# An antibody Fv against a fungal chromo domain-containing protein

A tryptophan at the end of a proline-flecked loop is the landmark of this site on the chromo domain-containing protein of Coniochaeta ligniaria NRRL 30616. The binder is an antibody Fv. Every structure here is computed, and the effect of each replacement is inferred from the predicted interface rather than measured.

Target: MDPPDVPPTESGCNDDVLSILDHRLDASGEANVAWFHVQTTQPTTYAWRHETDMWVDKKEMVLAYWKGFDGGRDGQLGVDPSNGPWLPARILNERPKRKKRYQIEWVGYDEDTWEPADTLALHHQHLIDQWVQRLAEQGALQQIAEEVAVQG

Starting Fv: VH: DVQLVESGGGLVQPGGSRKLSCAASGFDFGDYFMHWVRQAPEKGLEWVAYIFMKRGGIYYADTVKGRFTISRDNPKNTLFLQMTSLRSEDTAMYYCARGGHRPLERKNYMDVWGAGTTVTVSS VL: DIQLTQSPASLAVSLGQRVTISCRASESVDYLGVNQMQWYQQKPGQPPKLLIYAASNLESGVPARFSGSGSGTDFSLNIHPVEEDDIAMYFCQQTRKIPKTFGGGTKLEIK

Co-folded model of the target and the binder:
Amino acid sequence: MDPPDVPPTESGCNDDVLSILDHRLDASGEANVAWFHVQTTQPTTYAWRHETDMWVDKKEMVLAYWKGFDGGRDGQLGVDPSNGPWLPARILNERPKRKKRYQIEWVGYDEDTWEPADTLALHHQHLIDQWVQRLAEQGALQQIAEEVAVQG
Amino acid sequence: DVQLVESGGGLVQPGGSRKLSCAASGFDFGDYFMHWVRQAPEKGLEWVAYIFMKRGGIYYADTVKGRFTISRDNPKNTLFLQMTSLRSEDTAMYYCARGGHRPLERKNYMDVWGAGTTVTVSS
Amino acid sequence: DIQLTQSPASLAVSLGQRVTISCRASESVDYLGVNQMQWYQQKPGQPPKLLIYAASNLESGVPARFSGSGSGTDFSLNIHPVEEDDIAMYFCQQTRKIPKTFGGGTKLEIK
């Protein structure tokens, strides 16, 4: 019934996860995240999966699990969100102004915040790099769609 | 300079209501957790509440839960404490204090305090 | 609730001496490897002023004669050498859990 001491080194595919049965606080870490005890399908087994891994492709299941508790995620983990740090998952949007800000999705929370770009860059530059890459991919896809429309 | 200025205190009858304000200047107010802390005459400090976001990140001490409401108006750089059903034990100096920029950091302390405003609940 | 017990409740010392103020928590205030314990100074008629955060970090502008130490449940504020400007109340505060409780305070006076 105990979670692993160390998170898996590779993010697993969570397609086999049927449900979340229980949780434990990840006491090893830099942020207030959880280990989930999950039931899998085909074959039916039980495993521990890290909230960060589940957040990638099972975000709605994670949010639904936390909503099932009075006091939500924070109440169940016994944490004060003002103690931070929250774990940023990814950038959702930006405001291109003199003081640039990013809209941040947080692991385990259904609420986004607008954070200063320079503060984020101190420890989470990789999220900015991923955001820039996603913008470049969107631009390429839009260009392809415009070219198809003109030909048609 | 960073400043916090409380107002709205005064004498109130038991069962009455009072709304305190805290005007902030010199920093990006919306980025910070904000706190109310009170101190009864010649007594220790009691944490009352904090707020970070409008609906998320609002927490109260049990002694005031259900009676007090913390809120903020970020465009006006103002923190509020709406107090209702006031009791004699609510008599205190009320301080607003700036907390940390917590979503990205493990810093949870109150580095700037206002001078306070006094609420006296007396019949 | 995490209760904080400060000792002594008051003391008087001569200028230049060392003062140690103790704060004991009813449970650990460690959170993800950071001790959530602060120290504040409050001079008469003034609001509290942050001295030490996260047990041992000196706030900017605070004289180096102040220092903090401890972990888990046992914490200390040290003042050496004591100066006349240090006449004040001193409070510890934990921020590990809501409510963010303060210790009862320690009054420092100069003989």
């Amino acid at each position: 019934m105990d979670p692993p001491d160390v998170p898996p080194t590779e993010s697993g595919c969570n397609d086999d996860v049927l449900s979340i049965l229980d949780h434990r606080l990840d006491a090893s870490g830099e942020a207030n995240v959880a280990w989930f005890h999950v039931q899998t399908t085909q074959p039916t087994t039980y495993a521990w999966r890290h909230e960060t891994d589940m957040w990638v492709d099972k975000k709605e299941m994670v949010l639904a699990y936390w909503k099932g508790f009075d006091g939500g995620r924070d109440g169940q983990l016994g944490v004060d969100p003002s103690n931070g740090p929250w774990l940023p998952a990814r950038i959702l949007n930006e405001r291109p102004k003199r003081k640039k800000r990013y809209q941040i999705e947080w692991v385990g929370y259904d609420e986004d915040t607008w954070e200063p770009a320079d503060t984020l860059a101190l420890h989470h530059q990789h999220l900015i790099d991923q955001w820039v890459q996603r913008l470049a991919e969107q631009g390429a896809l839009q260009q392809i769609a415009e070219e198809v429309a003109v030909q048609g | 300079d960073v400043q916090l200025v409380e107002s709205g205190g005064g004498l109130v009858q038991p069962g009455g209501s009072r709304k305190l304000s805290c005007a902030a200047s010199g920093f990006d107010f919306g980025d910070y957790f904000m706190h109310w802390v009170r101190q009864a005459p010649e007594k220790g400090l009691e944490w009352v509440a904090y707020i970070f976001m409008k609906r998320g990140g609002i927490y109260y001490a049990d002694t005031v839960k259900g009676r007090f409401t913390i809120s903020r108006d970020n465009p006006k750089n103002t923190l509020f404490l709406q107090m209702t059903s006031l009791r004699s034990e609510d008599t205190a100096m009320y301080y607003c204090a700036r907390g940390g920029h917590r979503p990205l950091e493990r810093k949870n302390y109150m580095d700037v305090w206002g001078a306070g405003t006094t609420v006296t609940v007396s019949s | 609730d995490i209760q904080l017990t400060q000792s002594p409740a008051s003391l008087a010392v001569s200028l230049g001496q060392r003062v140690t103020i103790s704060c004991r928590a009813s449970e650990s205030v460690d959170y993800l490897g950071v001790n959530q314990m602060q120290w504040y100074q409050q001079k008469p008629g003034q609001p509290p002023k942050l001295l030490i955060y996260a047990a041992s970090n000196l706030e900017s502008g605070v004289p180096a004669r102040f220092s903090g130490s401890g972990s888990g449940t046992d914490f200390s504020l040290n003042i050496h050498p004591v100066e006349e400007d240090d006449i004040a109340m001193y409070f510890c505060q934990q921020t590990r859990k809501i409510p963010k409780t303060f210790g009862g305070g320690t009054k420092l006076e100069i003989k």

Binder residues carry H: or L: for the heavy or light chain, and target residues have no prefix. Numbering is sequential along each chain.

The tryptophan is W86, and the loop leading to it runs from D80 to P85. At the start, H:Y50 and L:K100 hold D80, while H:F33, H:Y50 and H:N108 gather around S82. In CDR-H3, H:P103 makes a main-chain hydrogen bond with W86, and H:L104 lies against W106, E115, T119 and L120. Each step is made on the running best, initially this design.

## CDR-H3 and the residues around S82

Step 1 pairs H:H101F with H:R106F, and predicted binding is about unchanged. The histidine only grazes E115 and P116, whereas its replacement rests on S82 and W86. H:F106 keeps the arginine's contact with P85 and adds G84. The extra contacts bring no net benefit, and neither replacement is kept.

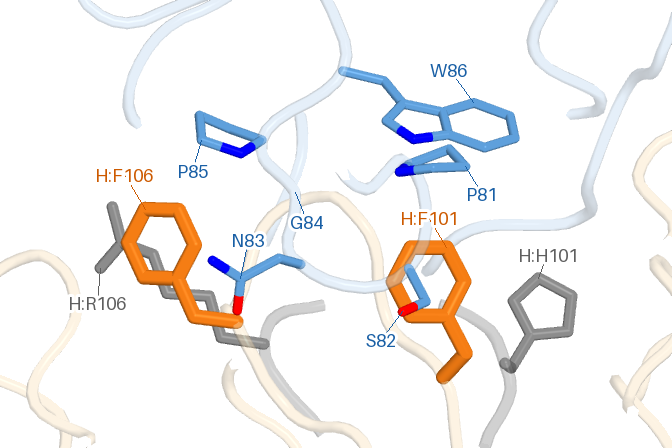
H:H101F and H:R106F beside P81 to W86, with the old binder laid onto the new pose, old side chains gray, new ones orange and target residues blue. Only one of the repeated predictions is pictured each time, with dashes for its possible hydrogen bonds; some don't hold up in repeat predictions, and the text doesn't count them.

Step 2, H:P103G with L:R96E, is predicted to bind worse. In the running best the proline leans on W106, and L:R96 has a backbone hydrogen bond with N83. The variant cannot be placed reliably. Glycine may loosen CDR-H3, or glutamate may suit this acidic target poorly, but the two effects cannot be separated.

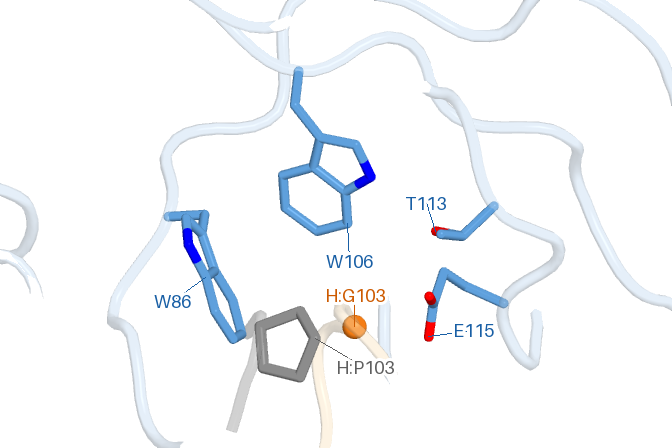
H:P103G with W86, W106, T113 and E115.

With H:F33L in step 3, the modelled interface deteriorates. The phenylalanine lies against S82, and where the leucine would sit is uncertain. A flat ring may support the target loop better than a smaller, branched side chain.

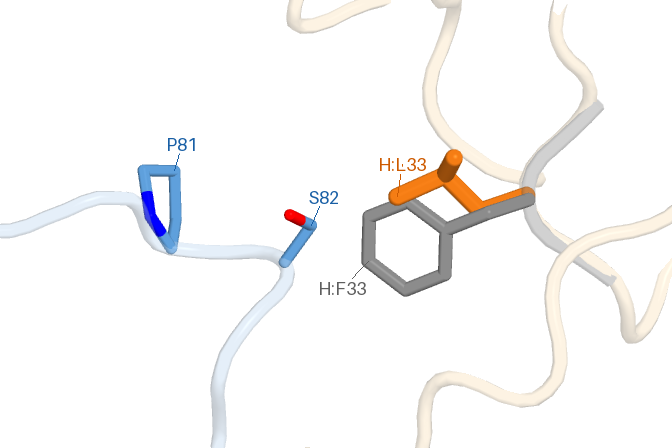
H:F33L near P81 and S82, with the variant laid onto the earlier pose.

Step 4 makes H:P103S alone, and predicted binding is worse. No dependable arrangement emerges to show whether the W86 hydrogen bond or W106 contact survives. Serine has the main-chain atoms for such a bond, so I suspect the missing ingredient is proline's rigidity or its nonpolar ring.

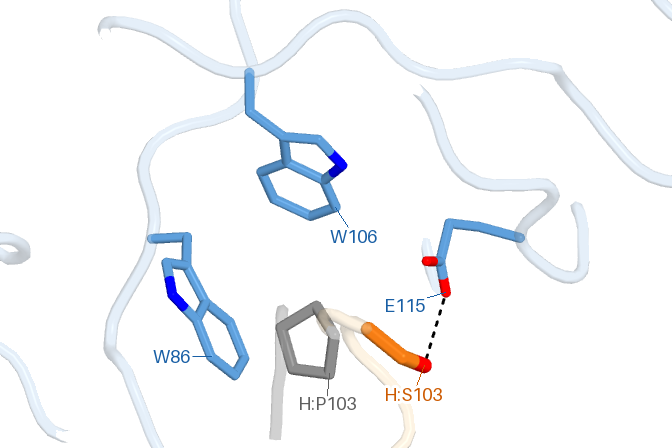
H:P103S with W86, W106 and E115.

In step 5, H:R106Y, the modelled interface deteriorates. The arginine rests on P85, but the tyrosine variant has no well-defined position. Aromatic rings often stack well on proline, though here a rigid ring may be harder to accommodate than a flexible chain.

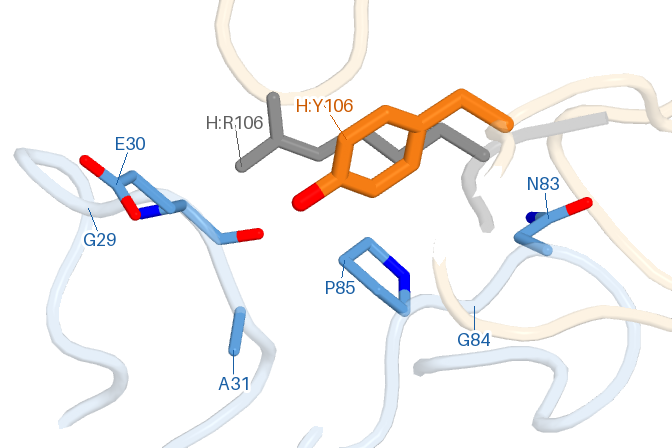
H:R106Y laid onto the earlier pose, near G29 to A31 and N83 to P85.

## Around D74, D80 and E30

Step 6, H:Y59R, leaves predicted binding much the same. Tyrosine hydrogen-bonds to D74 and touches P81, while arginine lies along D74 and bonds to the V79 backbone. Elsewhere, H:R102 gains a salt bridge with E115 but approaches the positive R101. It looks like an even trade, and the replacement is dropped.

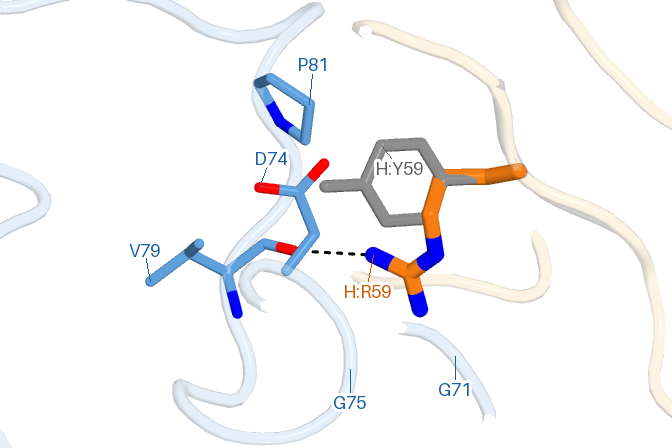
H:Y59R with D74, V79 and P81, the old binder laid onto the new pose.

H:R102D and H:R106G come together in step 7, and the modelled interface holds level. H:R102 has no consistent partner, and the aspartate only brushes T119. Glycine gives up P85 for glancing contact with N83 and G84. H:E105 gains T119 and L:Y31 gains G84, perhaps offsetting the loss of the H:D31 salt bridge with R101 and of H:M53's contacts with W86 and E111. The running best stands.

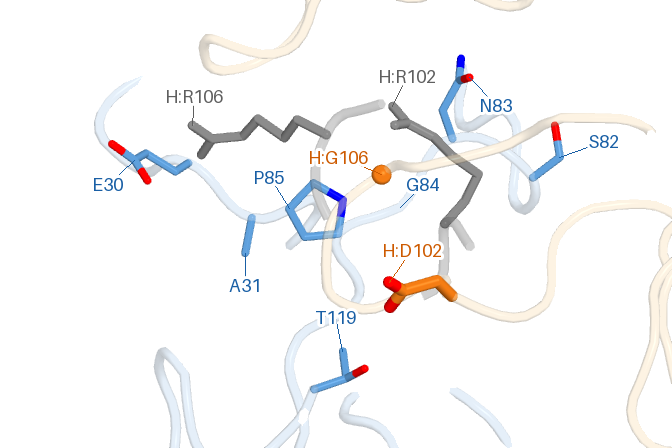
H:R102D and H:R106G with E30, S82 to P85 and T119.

Step 8 introduces H:Y50M, which is predicted to bind worse. Tyrosine offers a hydrogen bond to D80 and a surface for S82. The variant's geometry is unresolved, but methionine has neither the hydroxyl nor the ring, which plausibly accounts for the cost.

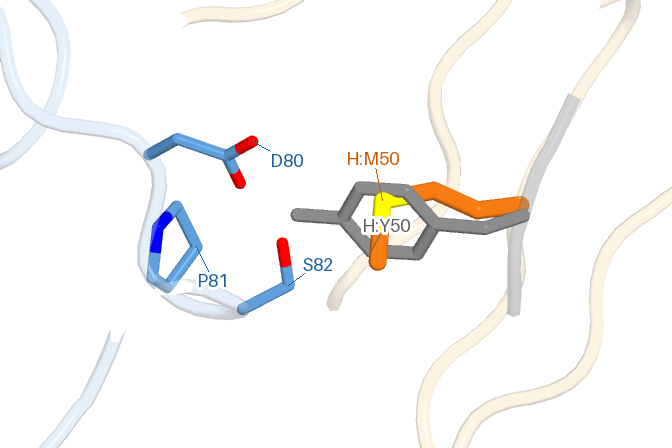
H:Y50M beside D80, P81 and S82, laid onto the earlier pose.

Step 9 combines H:F33S with L:L32Q, and the modelled interface deteriorates. The original side chains touch S82 and E30 respectively, and their replacements cannot be located with confidence. Losing the H:F33 ring fits step 3, although the glutamine may also contribute.

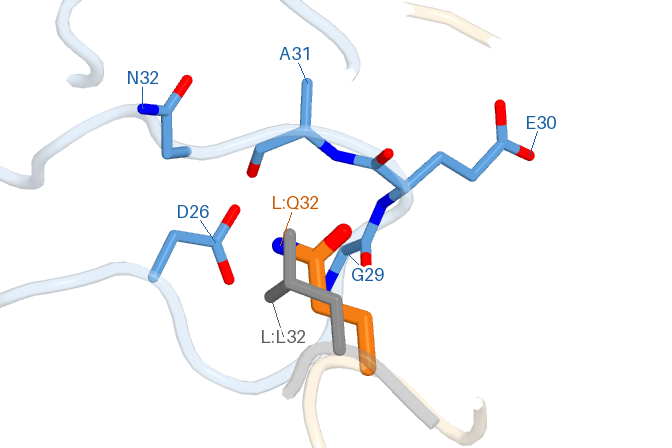
L:L32Q near D26 and G29 to N32, laid onto the earlier pose.

For H:P103D with L:L32F, step 10, predicted binding is far worse. The prediction is too uncertain to say what becomes of the proline's contacts with W86 and W106, or the leucine's with E30. A carboxylate beside two tryptophans could be costly to desolvate, but the bulkier phenylalanine may share the blame.

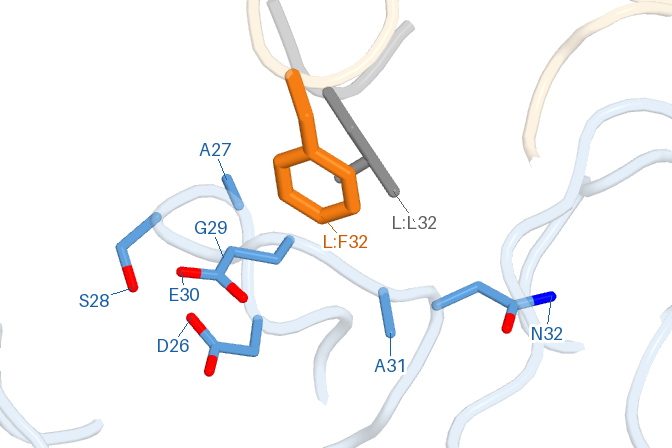
L:L32F against D26 to N32, laid onto the earlier pose.

## W86 and the strand from E111 to P116

Step 11 makes H:H101F alone, and the design is predicted to bind far better, becoming the running best. Where histidine skims E115 and P116, phenylalanine settles against S82, N83, G84 and W86. H:F33 now also reaches W86, and H:F52 gains P81 and Y109, while the H:D31 salt bridge with R101 is lost. An aromatic cluster around the loop seems to be worth more than that charge pair. Step 1 differs only by H:R106F, so that replacement evidently cancels the gain.

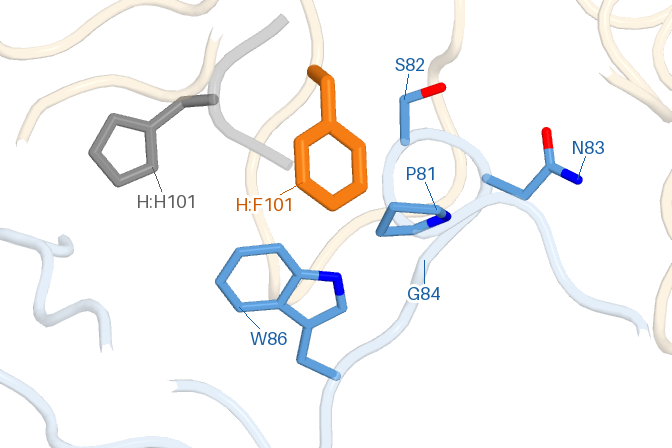
H:H101F with P81 to G84 and W86, the old binder laid onto the new pose.

Adding H:D31T and H:F52L in step 12 makes the modelled interface deteriorate. Leucine keeps P81 and W86 but no longer reaches Y109 and E111, and threonine loses the aspartate's faint contacts with R95 and W114. The shorter reach of H:L52 is the likelier cause, though it is not isolated. Both replacements are discarded.

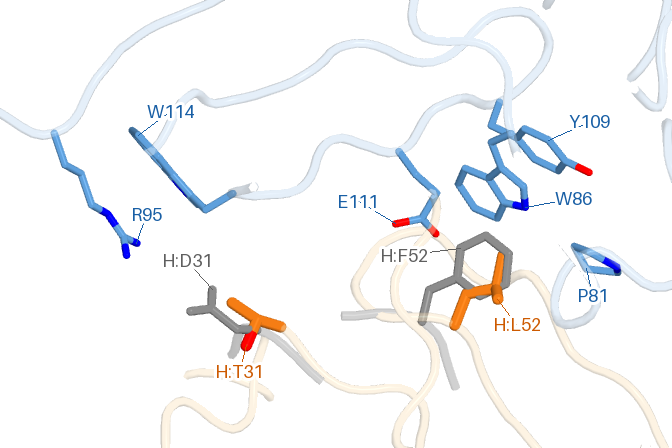
H:D31T and H:F52L with P81, W86, R95, Y109, E111 and W114.

Step 13, H:R102Y, is predicted to bind far worse. In the running best this arginine forms a salt bridge with E115, whereas tyrosine merely grazes R101, W114 and E115. H:F33 leaves S82 and W86, and H:Y50 releases D80. New backbone hydrogen bonds with E111 and E115, and a salt bridge from H:D31 to R95, apparently do not compensate.

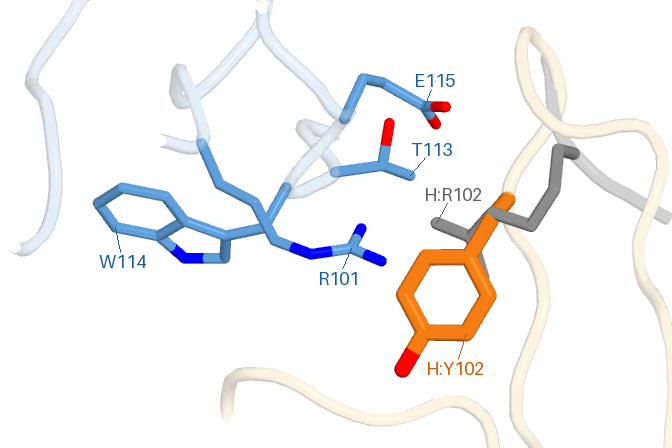
H:R102Y with R101, T113, W114 and E115.

In step 14, H:G100V comes with H:R102T, and the modelled interface improves, so both are kept. Like the glycine before it, the valine has no persistent target contact. Threonine rests against E115 in place of the salt bridge. The Fv shifts: H:Y50 trades D80 for the P81 backbone, H:M53 gains a backbone hydrogen bond with E111, H:K54 meets D110, and H:F33 leaves S82 and W86.

Several of these changes also occur in step 13, so contacts alone do not explain the opposite outcomes. Compact threonine may fit the strand better than tyrosine, or valine may reshape CDR-H3, but neither can be credited alone.

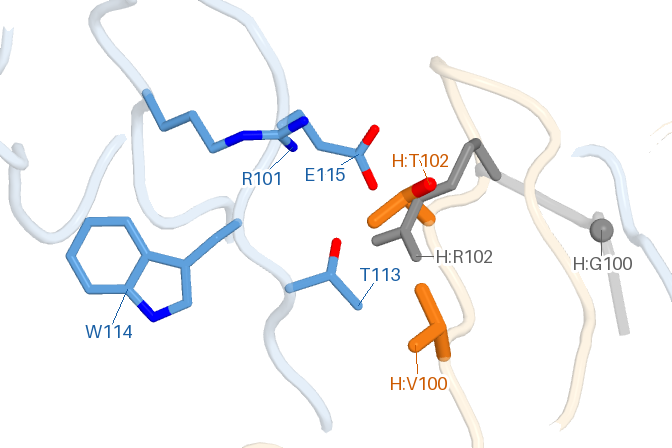
H:G100V and H:R102T with R101, T113, W114 and E115.

## The interface as a whole

The best design carries H:G100V, H:H101F and H:R102T. It is predicted to bind far better than the start, and its interface is modelled with confidence.

Final Fv: VH: DVQLVESGGGLVQPGGSRKLSCAASGFDFGDYFMHWVRQAPEKGLEWVAYIFMKRGGIYYADTVKGRFTISRDNPKNTLFLQMTSLRSEDTAMYYCARGVFTPLERKNYMDVWGAGTTVTVSS VL: DIQLTQSPASLAVSLGQRVTISCRASESVDYLGVNQMQWYQQKPGQPPKLLIYAASNLESGVPARFSGSGSGTDFSLNIHPVEEDDIAMYFCQQTRKIPKTFGGGTKLEIK

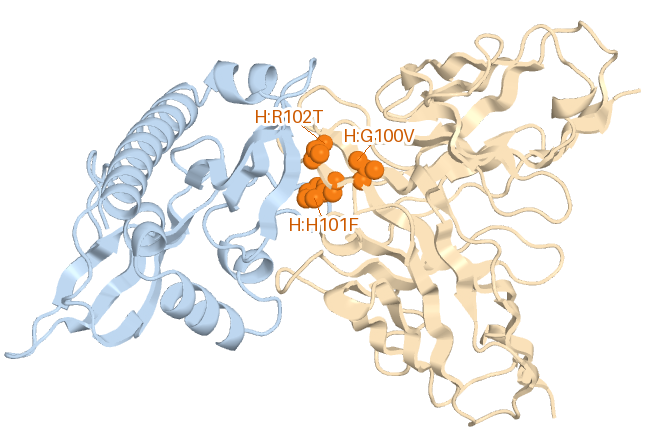
The whole final complex, with the target pale blue, the binder pale orange and the side chains from H:G100V, H:H101F and H:R102T as orange spheres.

The predictions favor a nonpolar patch around W86 and W106. The clearest evidence is for phenylalanine at H:101, which sits alongside the H:F52 ring, the rigid H:P103 and the aliphatic H:L104. The loop before W86 takes hydrogen bonds from H:Y50 and H:N108, and H:Y59 bonds to D74.

Along the strand, the favored design has a small side chain at H:102, paired with valine at H:100, and makes backbone hydrogen bonds with E111 and E115. Basic residues meet the target's acidic ones, though none of these is tested alone: H:K54 with D112, H:R55 with E60 and D110, and L:R96 with D80.

The predictions argue against replacing H:P103, placing an aromatic ring at H:102 or H:106, and removing the rings of H:Y50, H:F33 (at least in the starting pose) or probably H:F52.